Client: A phenylalanine sits among the charged side chains on a mostly helical face of my target, the plasmid stabilization system protein ParE from Acidaminobacter. What does an antibody Fv need to bind there?

The target sequence is: MDNTFTIEYLPLAEEDIKTIFDYIRIDDPNTAVKILDQFDKKIDLLTNFPYMGAVPRDPYIAQMKYRFLVVETFLVFYVVMEELNKVEIRRVFNSKQKYDAFL

The starting Fv is: VH: QVQLVQSGGGVVQPRRSLRLSCAASGFTFSDSQMHWVRQAPGKGLEWVAVISKSVSIKYYADSVKGRFTVSRDNSKNTLYLQMNSLRAEDTSVYYCARDLKIEGPDGGYTMWIDTWGQGTLVTVSS VL: QPVLTQPPSASGSPGQRVTISCSGSSSNIGKQDVNWYQQLPGTAPKLLIYSNNKRASGVPDRFSGSKSGTSASLAISGLQSEDEAVYYCAAVLAKNLLMWVFGGGTKLTVL

Computed backbone of the complex, before any changes:
Amino acid sequence: MDNTFTIEYLPLAEEDIKTIFDYIRIDDPNTAVKILDQFDKKIDLLTNFPYMGAVPRDPYIAQMKYRFLVVETFLVFYVVMEELNKVEIRRVFNSKQKYDAFL
Amino acid sequence: QVQLVQSGGGVVQPRRSLRLSCAASGFTFSDSQMHWVRQAPGKGLEWVAVISKSVSIKYYADSVKGRFTVSRDNSKNTLYLQMNSLRAEDTSVYYCARDLKIEGPDGGYTMWIDTWGQGTLVTVSS
Amino acid sequence: QPVLTQPPSASGSPGQRVTISCSGSSSNIGKQDVNWYQQLPGTAPKLLIYSNNKRASGVPDRFSGSKSGTSASLAISGLQSEDEAVYYCAAVLAKNLLMWVFGGGTKLTVL
């Protein structure tokens, strides 16, 4: 039995992460690179543990099968497409953002 | 042993497209930041593009922005460069390259390109 | 905009010592390590020196590197005919630690 899932990023998720990286590196390029490594490391865990992320408390967002990982102050929203053995990274927001309008 | 084996070059007319491939072996490809570097005939090395590890942060040289797209398929250990709207000045040998980075004592990073592919010639000619 | 500057050529006789310079700015060499690559005719570049002064695996100890401020130097002692190549310095841009800049290359001729 192969439990391995492939990870795919939506273009918007890639743009979200790039925006975060570009914002942080203005003052601290080393921390920006470190944050990228933390995103990579935590998201890579989803290849074997696709359901490890929390389910959002908002019932509407939860019905859309979103889960999220926490990386520092950021939330990585993803969905599991089990029939495809795929995890799709949808968006990345700061935890203080009002993100429900953008999901 | 670490290897990068390239394919996909050739002769094309201006405004056409090509896709270059770079097959990796001997290391964990998904943990590596990857680059494209080109060299026009008789000229020096010009950095073209970078793609970060699994998080696909991408940067491009100004000369190729909007025309070239770097991508990777970690399940196939393969790096790609999609080159659209090709121009005569894009004629070069294209190298793929892996960089390595190590975090130092002060939290800064030391980085270097440790491995190069063999190069793939792209000629854009009427 | 930041450009690493190298002399376009250098020469020496067998057994001599040759130094190749590389000049940058605070946006690259001033804050980041310098690497050196050797490109033999008709081949891909190969890593020679990394982290300013560390030799890559298999590189003879007659190759050495140094860095001071925004400048770097590659020295080759005991020059041999097989050292005839183009040598490039390189550094990553401090602003993102992802984008590389290269020097223009120095063609070394062994007389």
């Amino acid at each position: 039995m192969d439990n391995t899932f492939t990870i795919e990023y939506l273009p918007l998720a890639e743009e979200d992460i790039k925006t975060i990286f570009d914002y942080i590196r203005i003052d601290d390029p080393n921390t920006a690179v470190k944050i990228l490594d933390q995103f990579d490391k935590k998201i890579d865990l989803l290849t074997n543990f696709p359901y490890m992320g929390a389910v959002p408390r908002d019932p509407y967002i939860a019905q859309m099968k979103y889960r999220f990982l926490v990386v520092e102050t950021f939330l990585v929203f993803y969905v599991v497409m089990e029939e495809l053995n795929k995890v799709e990274i949808r968006r990345v927001f700061n935890s203080k953002q009002k993100y429900d309008a953008f999901l | 042993q670490v290897q990068l084996v390239q394919s996909g070059g050739g002769v094309v007319q201006p405004r056409r497209s090509l896709r270059l491939s770079c097959a990796a072996s001997g290391f964990t490809f998904s943990d590596s930041q990857m680059h494209w570097v080109r060299q026009a005939p008789g000229k020096g090395l010009e950095w073209v593009a970078v793609i970060s590890k699994s998080v696909s942060i991408k940067y491009y040289a100004d000369s190729v922005k909007g025309r070239f797209t770097v991508s990777r398929d970690n399940s196939k250990n393969t790096l790609y460069l999609q080159m659209n709207s090709l121009r005569a000045e894009d004629t070069s040998v294209y190298y793929c390259a892996r960089d390595l980075k190590i975090e130092g004592p002060d939290g800064g990073y030391t980085m270097w390109i440790d491995t190069w592919g063999q190069g793939t010639l792209v000629t854009v000619s009427s | 905009q930041p450009v690493l500057t190298q002399p376009p050529s250098a020469s020496g006789s067998p057994g001599q010592r040759v130094t190749i310079s590389c000049s940058g700015s605070s946006s690259n060499i001033g804050k980041q390590d310098v690497n050196w690559y050797q490109q033999l005719p008709g081949t891909a570049p190969k890593l020679l020196i990394y982290s300013n002064n560390k030799r890559a695996s298999g590189v003879p100890d007659r190759f050495s590197g140094s860095k001071s401020g925004t400048s770097a130097s590659l020295a080759i002692s005991g020059l041999q005919s097989e050292d005839e190549a183009v040598y490039y310095c390189a550094a990553v841009l401090a602003k993102n630690l992802l984008m590389w800049v290269f020097g223009g290359g120095t063609k070394l001729t062994v007389l």

Consultant: That residue is F21, which forms a hydrophobic patch with I17, V33 and L36, bordered by the acids D22, D37 and D40. Every structure and binding effect we discuss is computed, not measured. Antibody residues carry H: or L: for the heavy or light chain, target residues have no prefix, and numbering is sequential along each chain.

Client: What does H:Y59W do? This CDR-H2 tyrosine rests against K18 and F21 and hydrogen bonds to D22.

Consultant: Predicted affinity is lower. Tryptophan still meets K18 and F21, but the D22 bond disappears, as does a contact between L:N96 and R25. The tyrosine hydroxyl probably supplies something a larger ring cannot replace.

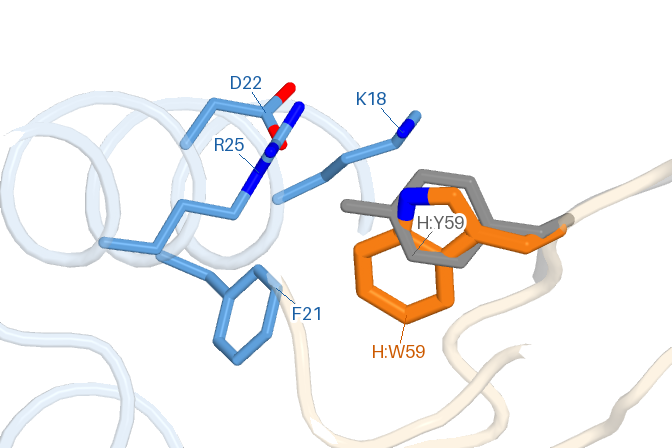
H:Y59W is shown with the old side chain in gray, the new one in orange, and target residues K18, F21, D22 and R25 in blue. These views use one predicted model apiece and draw its polar contacts as dashes; a bond that most other predictions lack is treated as absent in the text.

Client: And H:Y59S/L:A94W/L:N96M? Besides that tyrosine, it changes two CDR-L3 residues: L:A94, which grazes P29, and L:N96, which lies against F21 and R25.

Consultant: This mutant is predicted to be very harmful. It has no reliable modelled pose. Removing the ring beside F21 may contribute, but the three effects cannot be separated.

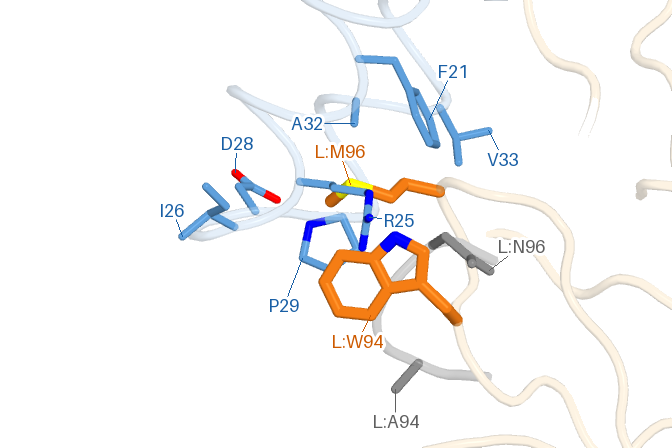
L:A94W and L:N96M are overlaid on the earlier pose, near F21, R25, I26 and P29.

Client: What about H:Y59H alone, putting a different ring by K18, F21 and D22?

Consultant: Predicted affinity is far lower than for the starting design, and the binding geometry is uncertain. Histidine is shorter and more polar, so it may be unable to both cover F21 and reach D22.

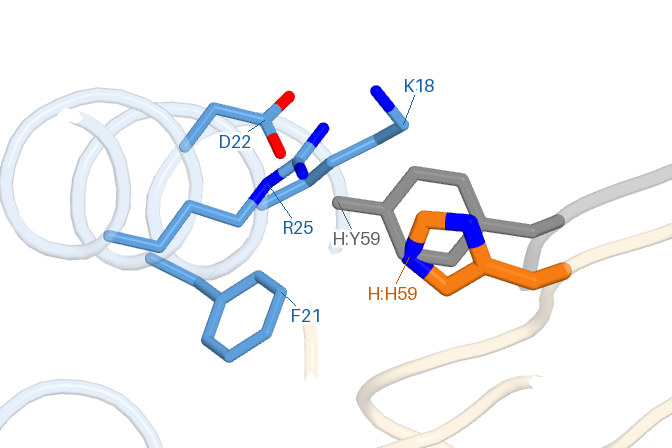
H:Y59H appears with K18, F21, D22 and R25.

Client: In the same loop, H:I57 contacts I17, K18 and L36. How does H:I57M fare?

Consultant: It is predicted to be very harmful, with no dependable placement of the antibody. Methionine is also hydrophobic, so the patch may prefer isoleucine's compact, branched shape to a flexible chain.

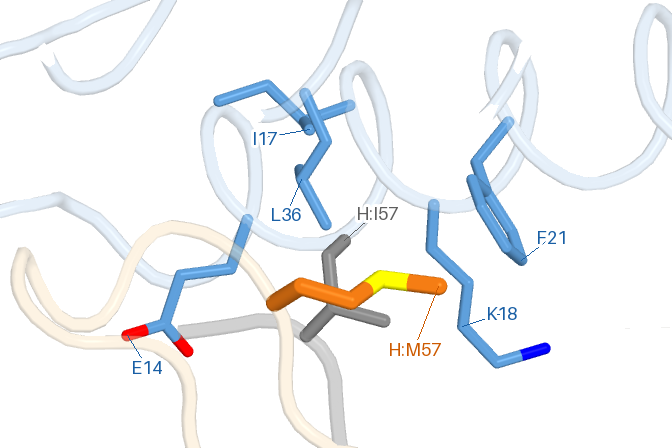
H:I57M is drawn among E14, I17, K18, F21 and L36.

Client: Take H:S54T/H:K101Q/H:Y109I. In CDR-H2, H:S54 brushes Y9 and D40. In CDR-H3, H:K101 touches V33 and forms a salt bridge with D37, while H:Y109 lies on N30 and V33, with a backbone hydrogen bond to N30.

Consultant: Predicted affinity is much higher, making this the best design so far and the base for what follows. H:T54 remains in light contact, H:Q101 hydrogen bonds to D37, and H:I109 keeps the tyrosine's contacts while adding K34. Elsewhere, H:Y59 settles against D22 and L:K95 bonds to the I26 backbone, though H:K53 loses its packing on D40. A closer fit along the helices may explain the gain, but no single substitution can take the credit.

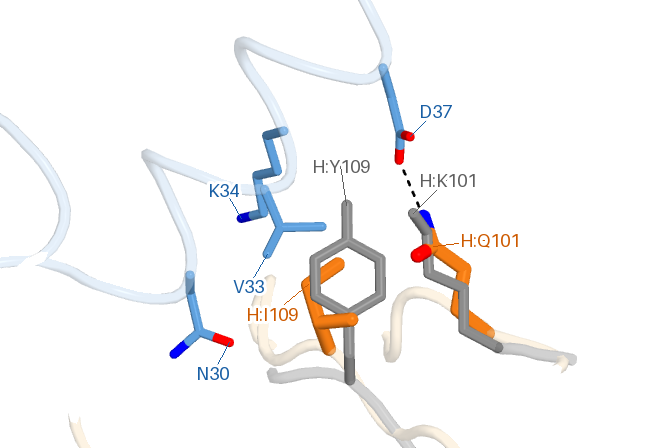
H:K101Q and H:Y109I are shown beside N30, V33, K34 and D37.

Client: L:L98 in CDR-L3 leans on F21. What happens with L:L98Y?

Consultant: That is predicted to be very harmful. Tyrosine reaches V33 and L36 as well as F21, but neighboring L:L97 loses contact with N30. Touching more residues need not help: a bulky, polar-tipped ring may fit this hydrophobic patch poorly.

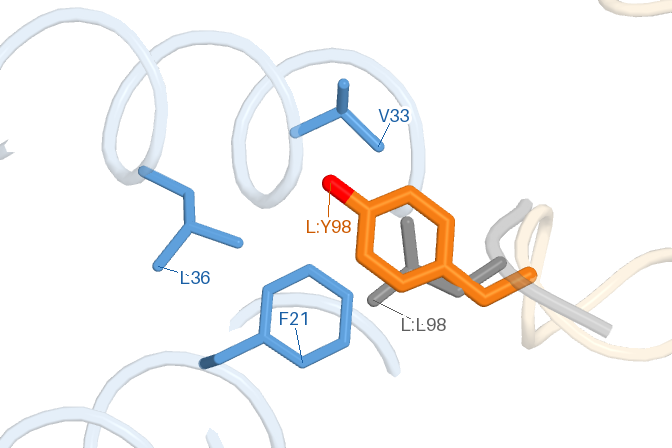
L:L98Y is pictured with F21, V33 and L36.

Client: How does H:Y59W behave in this background, where the tyrosine packs against K18, F21 and D22 and still bonds to D22?

Consultant: Predicted affinity is far lower, and no trustworthy pose emerges. That again suggests a need for tyrosine's size and hydroxyl.

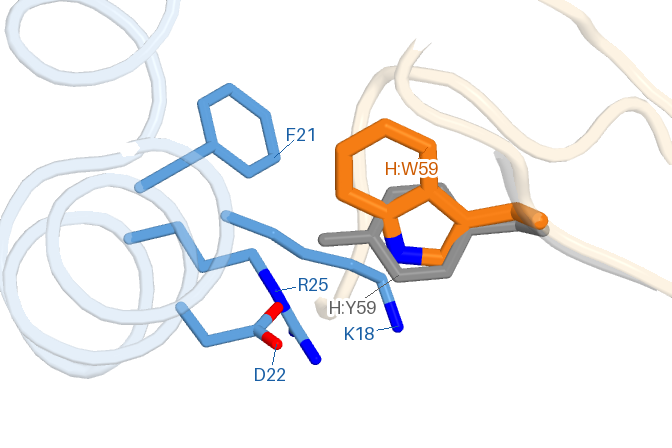
H:Y59W is superimposed on the earlier pose beside K18, F21, D22 and R25.

Client: And H:I57H/H:Q101H/H:G107E? H:I57 now touches I17, K18, F21 and L36, H:Q101 bonds to D37, and the backbone of H:G107 in CDR-H3 bonds to K34.

Consultant: The combination is predicted to be very harmful and leaves the pose unresolved. A polar ring on the hydrophobic patch or the loss of glycine's flexibility could be responsible, but neither is isolated here.

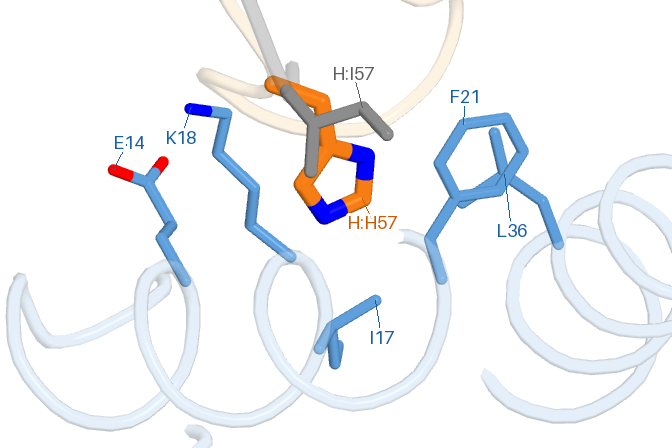
H:I57H is laid over the earlier pose, with I17, K18, F21 and L36 nearby.

Client: H:G108 in CDR-H3 only skims N30 and K34. What does H:G108S change?

Consultant: It is predicted to be harmless but brings no gain, so glycine stays. Serine merely brushes N30, apparently adding little to the interface.

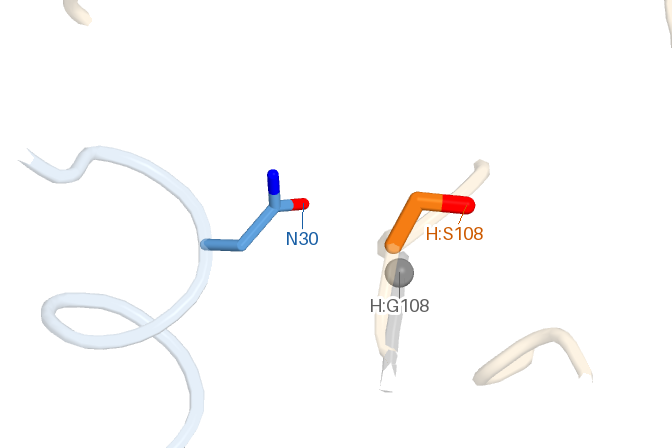
H:G108S appears next to N30.

Client: H:T54 has only glancing contact with Y9 and D40. What about H:T54Y?

Consultant: Predicted affinity is much lower, with no credible pose to inspect. There may be too little room for an aromatic ring, however light the existing contact looks.

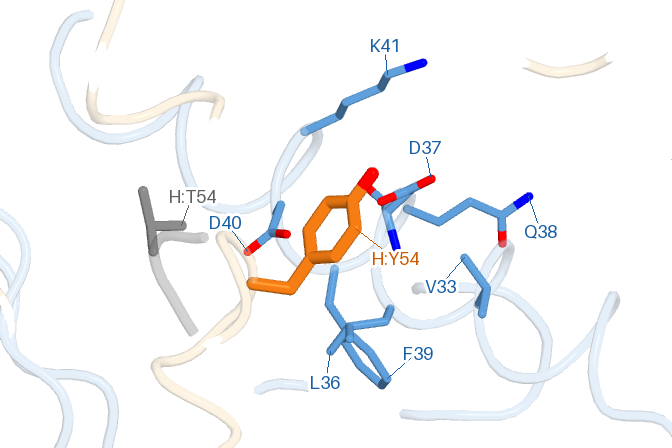
H:T54Y is overlaid on the earlier pose near L36, D37, F39 and D40.

Client: And H:T54I, at the same spot by Y9 and D40?

Consultant: This too is predicted to be very harmful. Isoleucine packs against D40 and D44 and its backbone bonds to Y9 and D40, while L:K95 loses its bond to I26. Replacing a hydroxyl with hydrocarbon beside acidic groups probably costs more than the new contacts return.

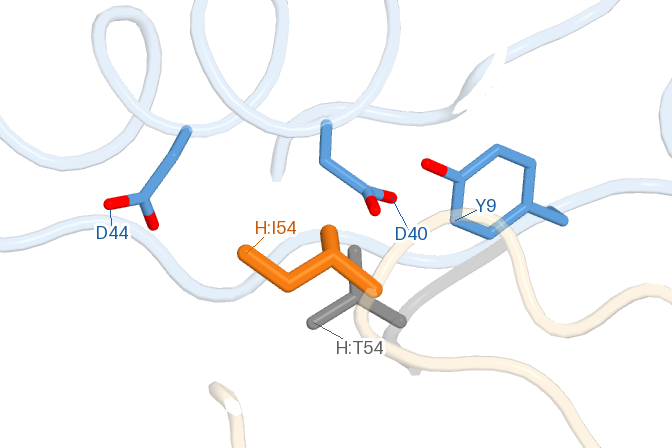
H:T54I is drawn with Y9, D40 and D44.

Client: Back at the glycine skimming N30 and K34, how does H:G108R do?

Consultant: It is predicted to be helpful and joins the best design so far. Arginine only grazes N30, so the contacts don't explain the gain. Longer-range attraction to the target's many acidic residues is one possibility.

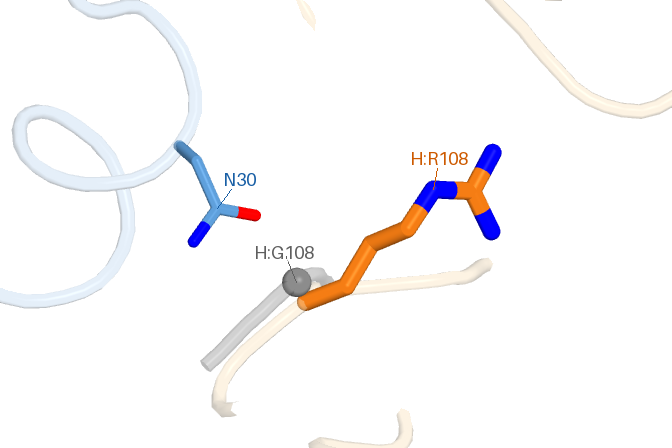
H:G108R is shown alongside N30.

Client: Consider H:V55G/H:Y59R/L:L97W. H:V55 in CDR-H2 sits on Y9, I17 and L36, H:Y59 on K18, F21 and D22, and L:L97 on P29 and V33.

Consultant: Predicted affinity is far lower. The antibody shifts, leaving glycine faintly touching D40, arginine brushing E14 and I17, and tryptophan against L36. H:S52 and H:K53 gain hydrogen bonds to D40, but H:I57 leaves K18 and F21, and H:I109 loses its packing on N30. Together, the substitutions seem to dismantle the fit around F21.

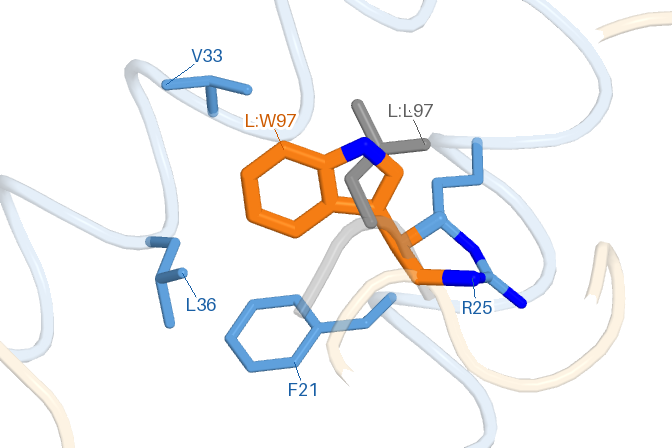
L:L97W is shown with F21, R25, V33 and L36, with the old binder laid onto the new pose.

Client: What if only that valine on Y9, I17 and L36 changes, as H:V55A?

Consultant: Predicted affinity is higher, and this mutant becomes the best design so far. Alanine itself hardly reaches Y9 and E14, but H:T54 now bonds to Y9 and meets D44, and H:S56 packs against Y9. The smaller side chain probably lets its neighbors settle closer.

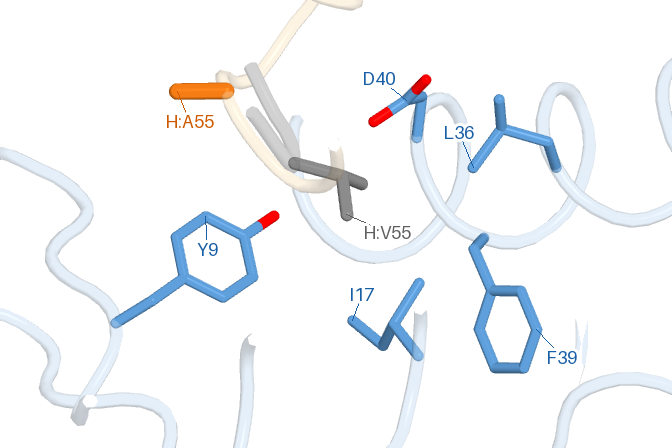
H:V55A appears among Y9, I17, L36, F39 and D40.

Client: L:N96 currently rests on R25. What is the effect of L:N96S?

Consultant: It is predicted to be harmful. Serine makes only faint contact with F21, R25 and V33. Although H:T54 gains a backbone bond to Y9, packing is lost between H:E103 and K34 and between L:L98 and L36. Serine may be too short to brace this edge.

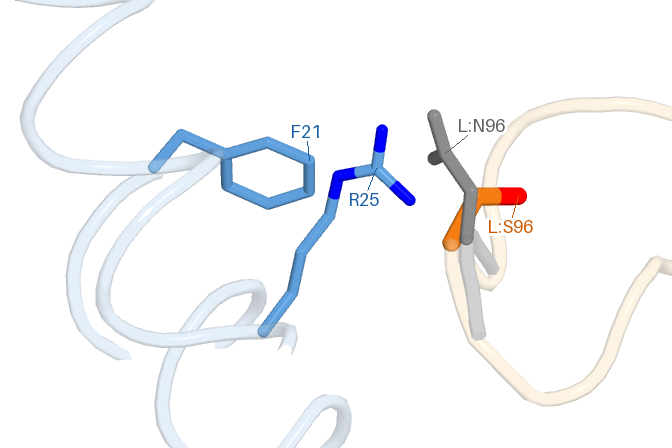
L:N96S is pictured beside F21 and R25.

Client: In CDR-H1, H:S30 just reaches D44. What about H:S30N?

Consultant: Predicted affinity is essentially unchanged, so the substitution is not kept. Asparagine hydrogen bonds to D44, H:Q101 regains a bond to D37, and L:K95 packs against I26. Such polar bonds may do little more than replace bonds to water.

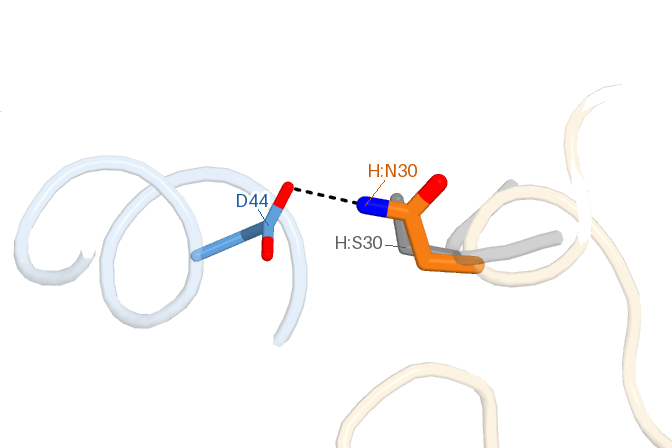
H:S30N is drawn next to D44.

Client: And H:A55P, where alanine lightly touches Y9 and E14?

Consultant: Proline is predicted to be harmful. It packs against Y9, I17, F39 and D40, but H:T54 loses its bond to Y9 and its backbone bond to D40, and H:K53 comes off D40. As with valine, more packing here seems to come at the neighbors' expense.

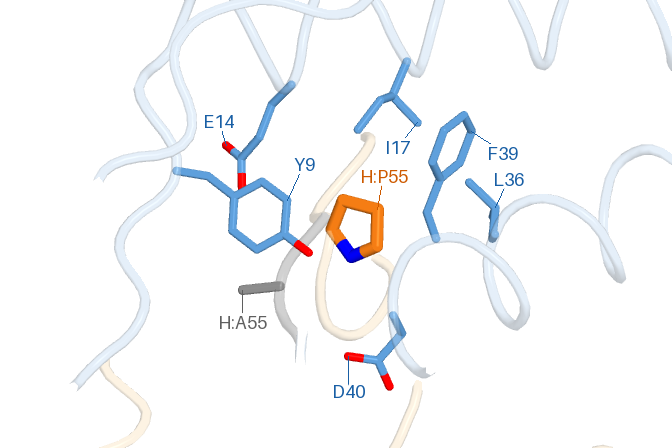
H:A55P is shown with Y9, I17, F39 and D40.

Client: H:T54 now hydrogen bonds to Y9 and D40 and lies against D40 and D44. How does H:T54D fare?

Consultant: Predicted affinity is much lower, and the antibody cannot be placed reliably. Aspartate would put a negative charge beside D40 and D44, so repulsion is a likely cause.

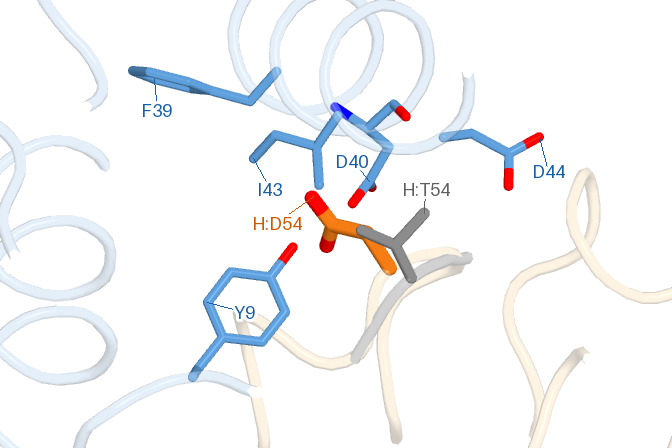
H:T54D is superimposed on the earlier pose near Y9, D40, I43 and D44.

Client: Which design is best overall?

Consultant: It carries H:S54T/H:V55A/H:K101Q/H:G108R/H:Y109I. Its predicted affinity is much higher than the starting design's, and its interface is modelled with confidence.

Its sequence is: VH: QVQLVQSGGGVVQPRRSLRLSCAASGFTFSDSQMHWVRQAPGKGLEWVAVISKTASIKYYADSVKGRFTVSRDNSKNTLYLQMNSLRAEDTSVYYCARDLQIEGPDGRITMWIDTWGQGTLVTVSS VL: QPVLTQPPSASGSPGQRVTISCSGSSSNIGKQDVNWYQQLPGTAPKLLIYSNNKRASGVPDRFSGSKSGTSASLAISGLQSEDEAVYYCAAVLAKNLLMWVFGGGTKLTVL

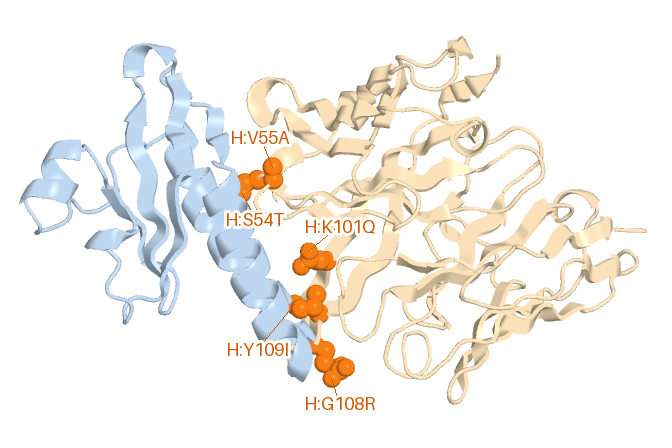
The whole final complex shows the target in pale blue and the binder in pale orange, with side chains that differ from the start as orange spheres.

Client: So what does this target want from a binder?

Consultant: The predictions favor closely fitted hydrophobic cover around F21: a branched isoleucine at H:57, leucine at L:98, and tyrosine at H:59, whose hydroxyl also reaches D22. L:L97 extends that cover to P29 and V33, while L:K95 and L:N96 hold the edge at R25.

Toward Y9, D40 and D44, they favor a small hydroxyl-bearing residue at H:54 and alanine at H:55, an arrangement in which H:T54 and H:S56 bond to D40. Complementary charges surround the patch, pairing H:K53 with D37, H:K58 with E14 and H:E103 with K34, though no mutant probes those pairs directly. CDR-H3 engages N30 and K34 through H:G107 and H:I109, and arginine is preferred at H:108 despite scant contact. H:Q101 and H:I109 are supported only as a set with H:T54.

The predictions argue against replacing H:Y59 or H:I57, putting a large ring at L:98, shortening L:N96, or placing proline at H:55. At H:54, beside the target's acids, they disfavor bulky, purely hydrophobic and negatively charged side chains.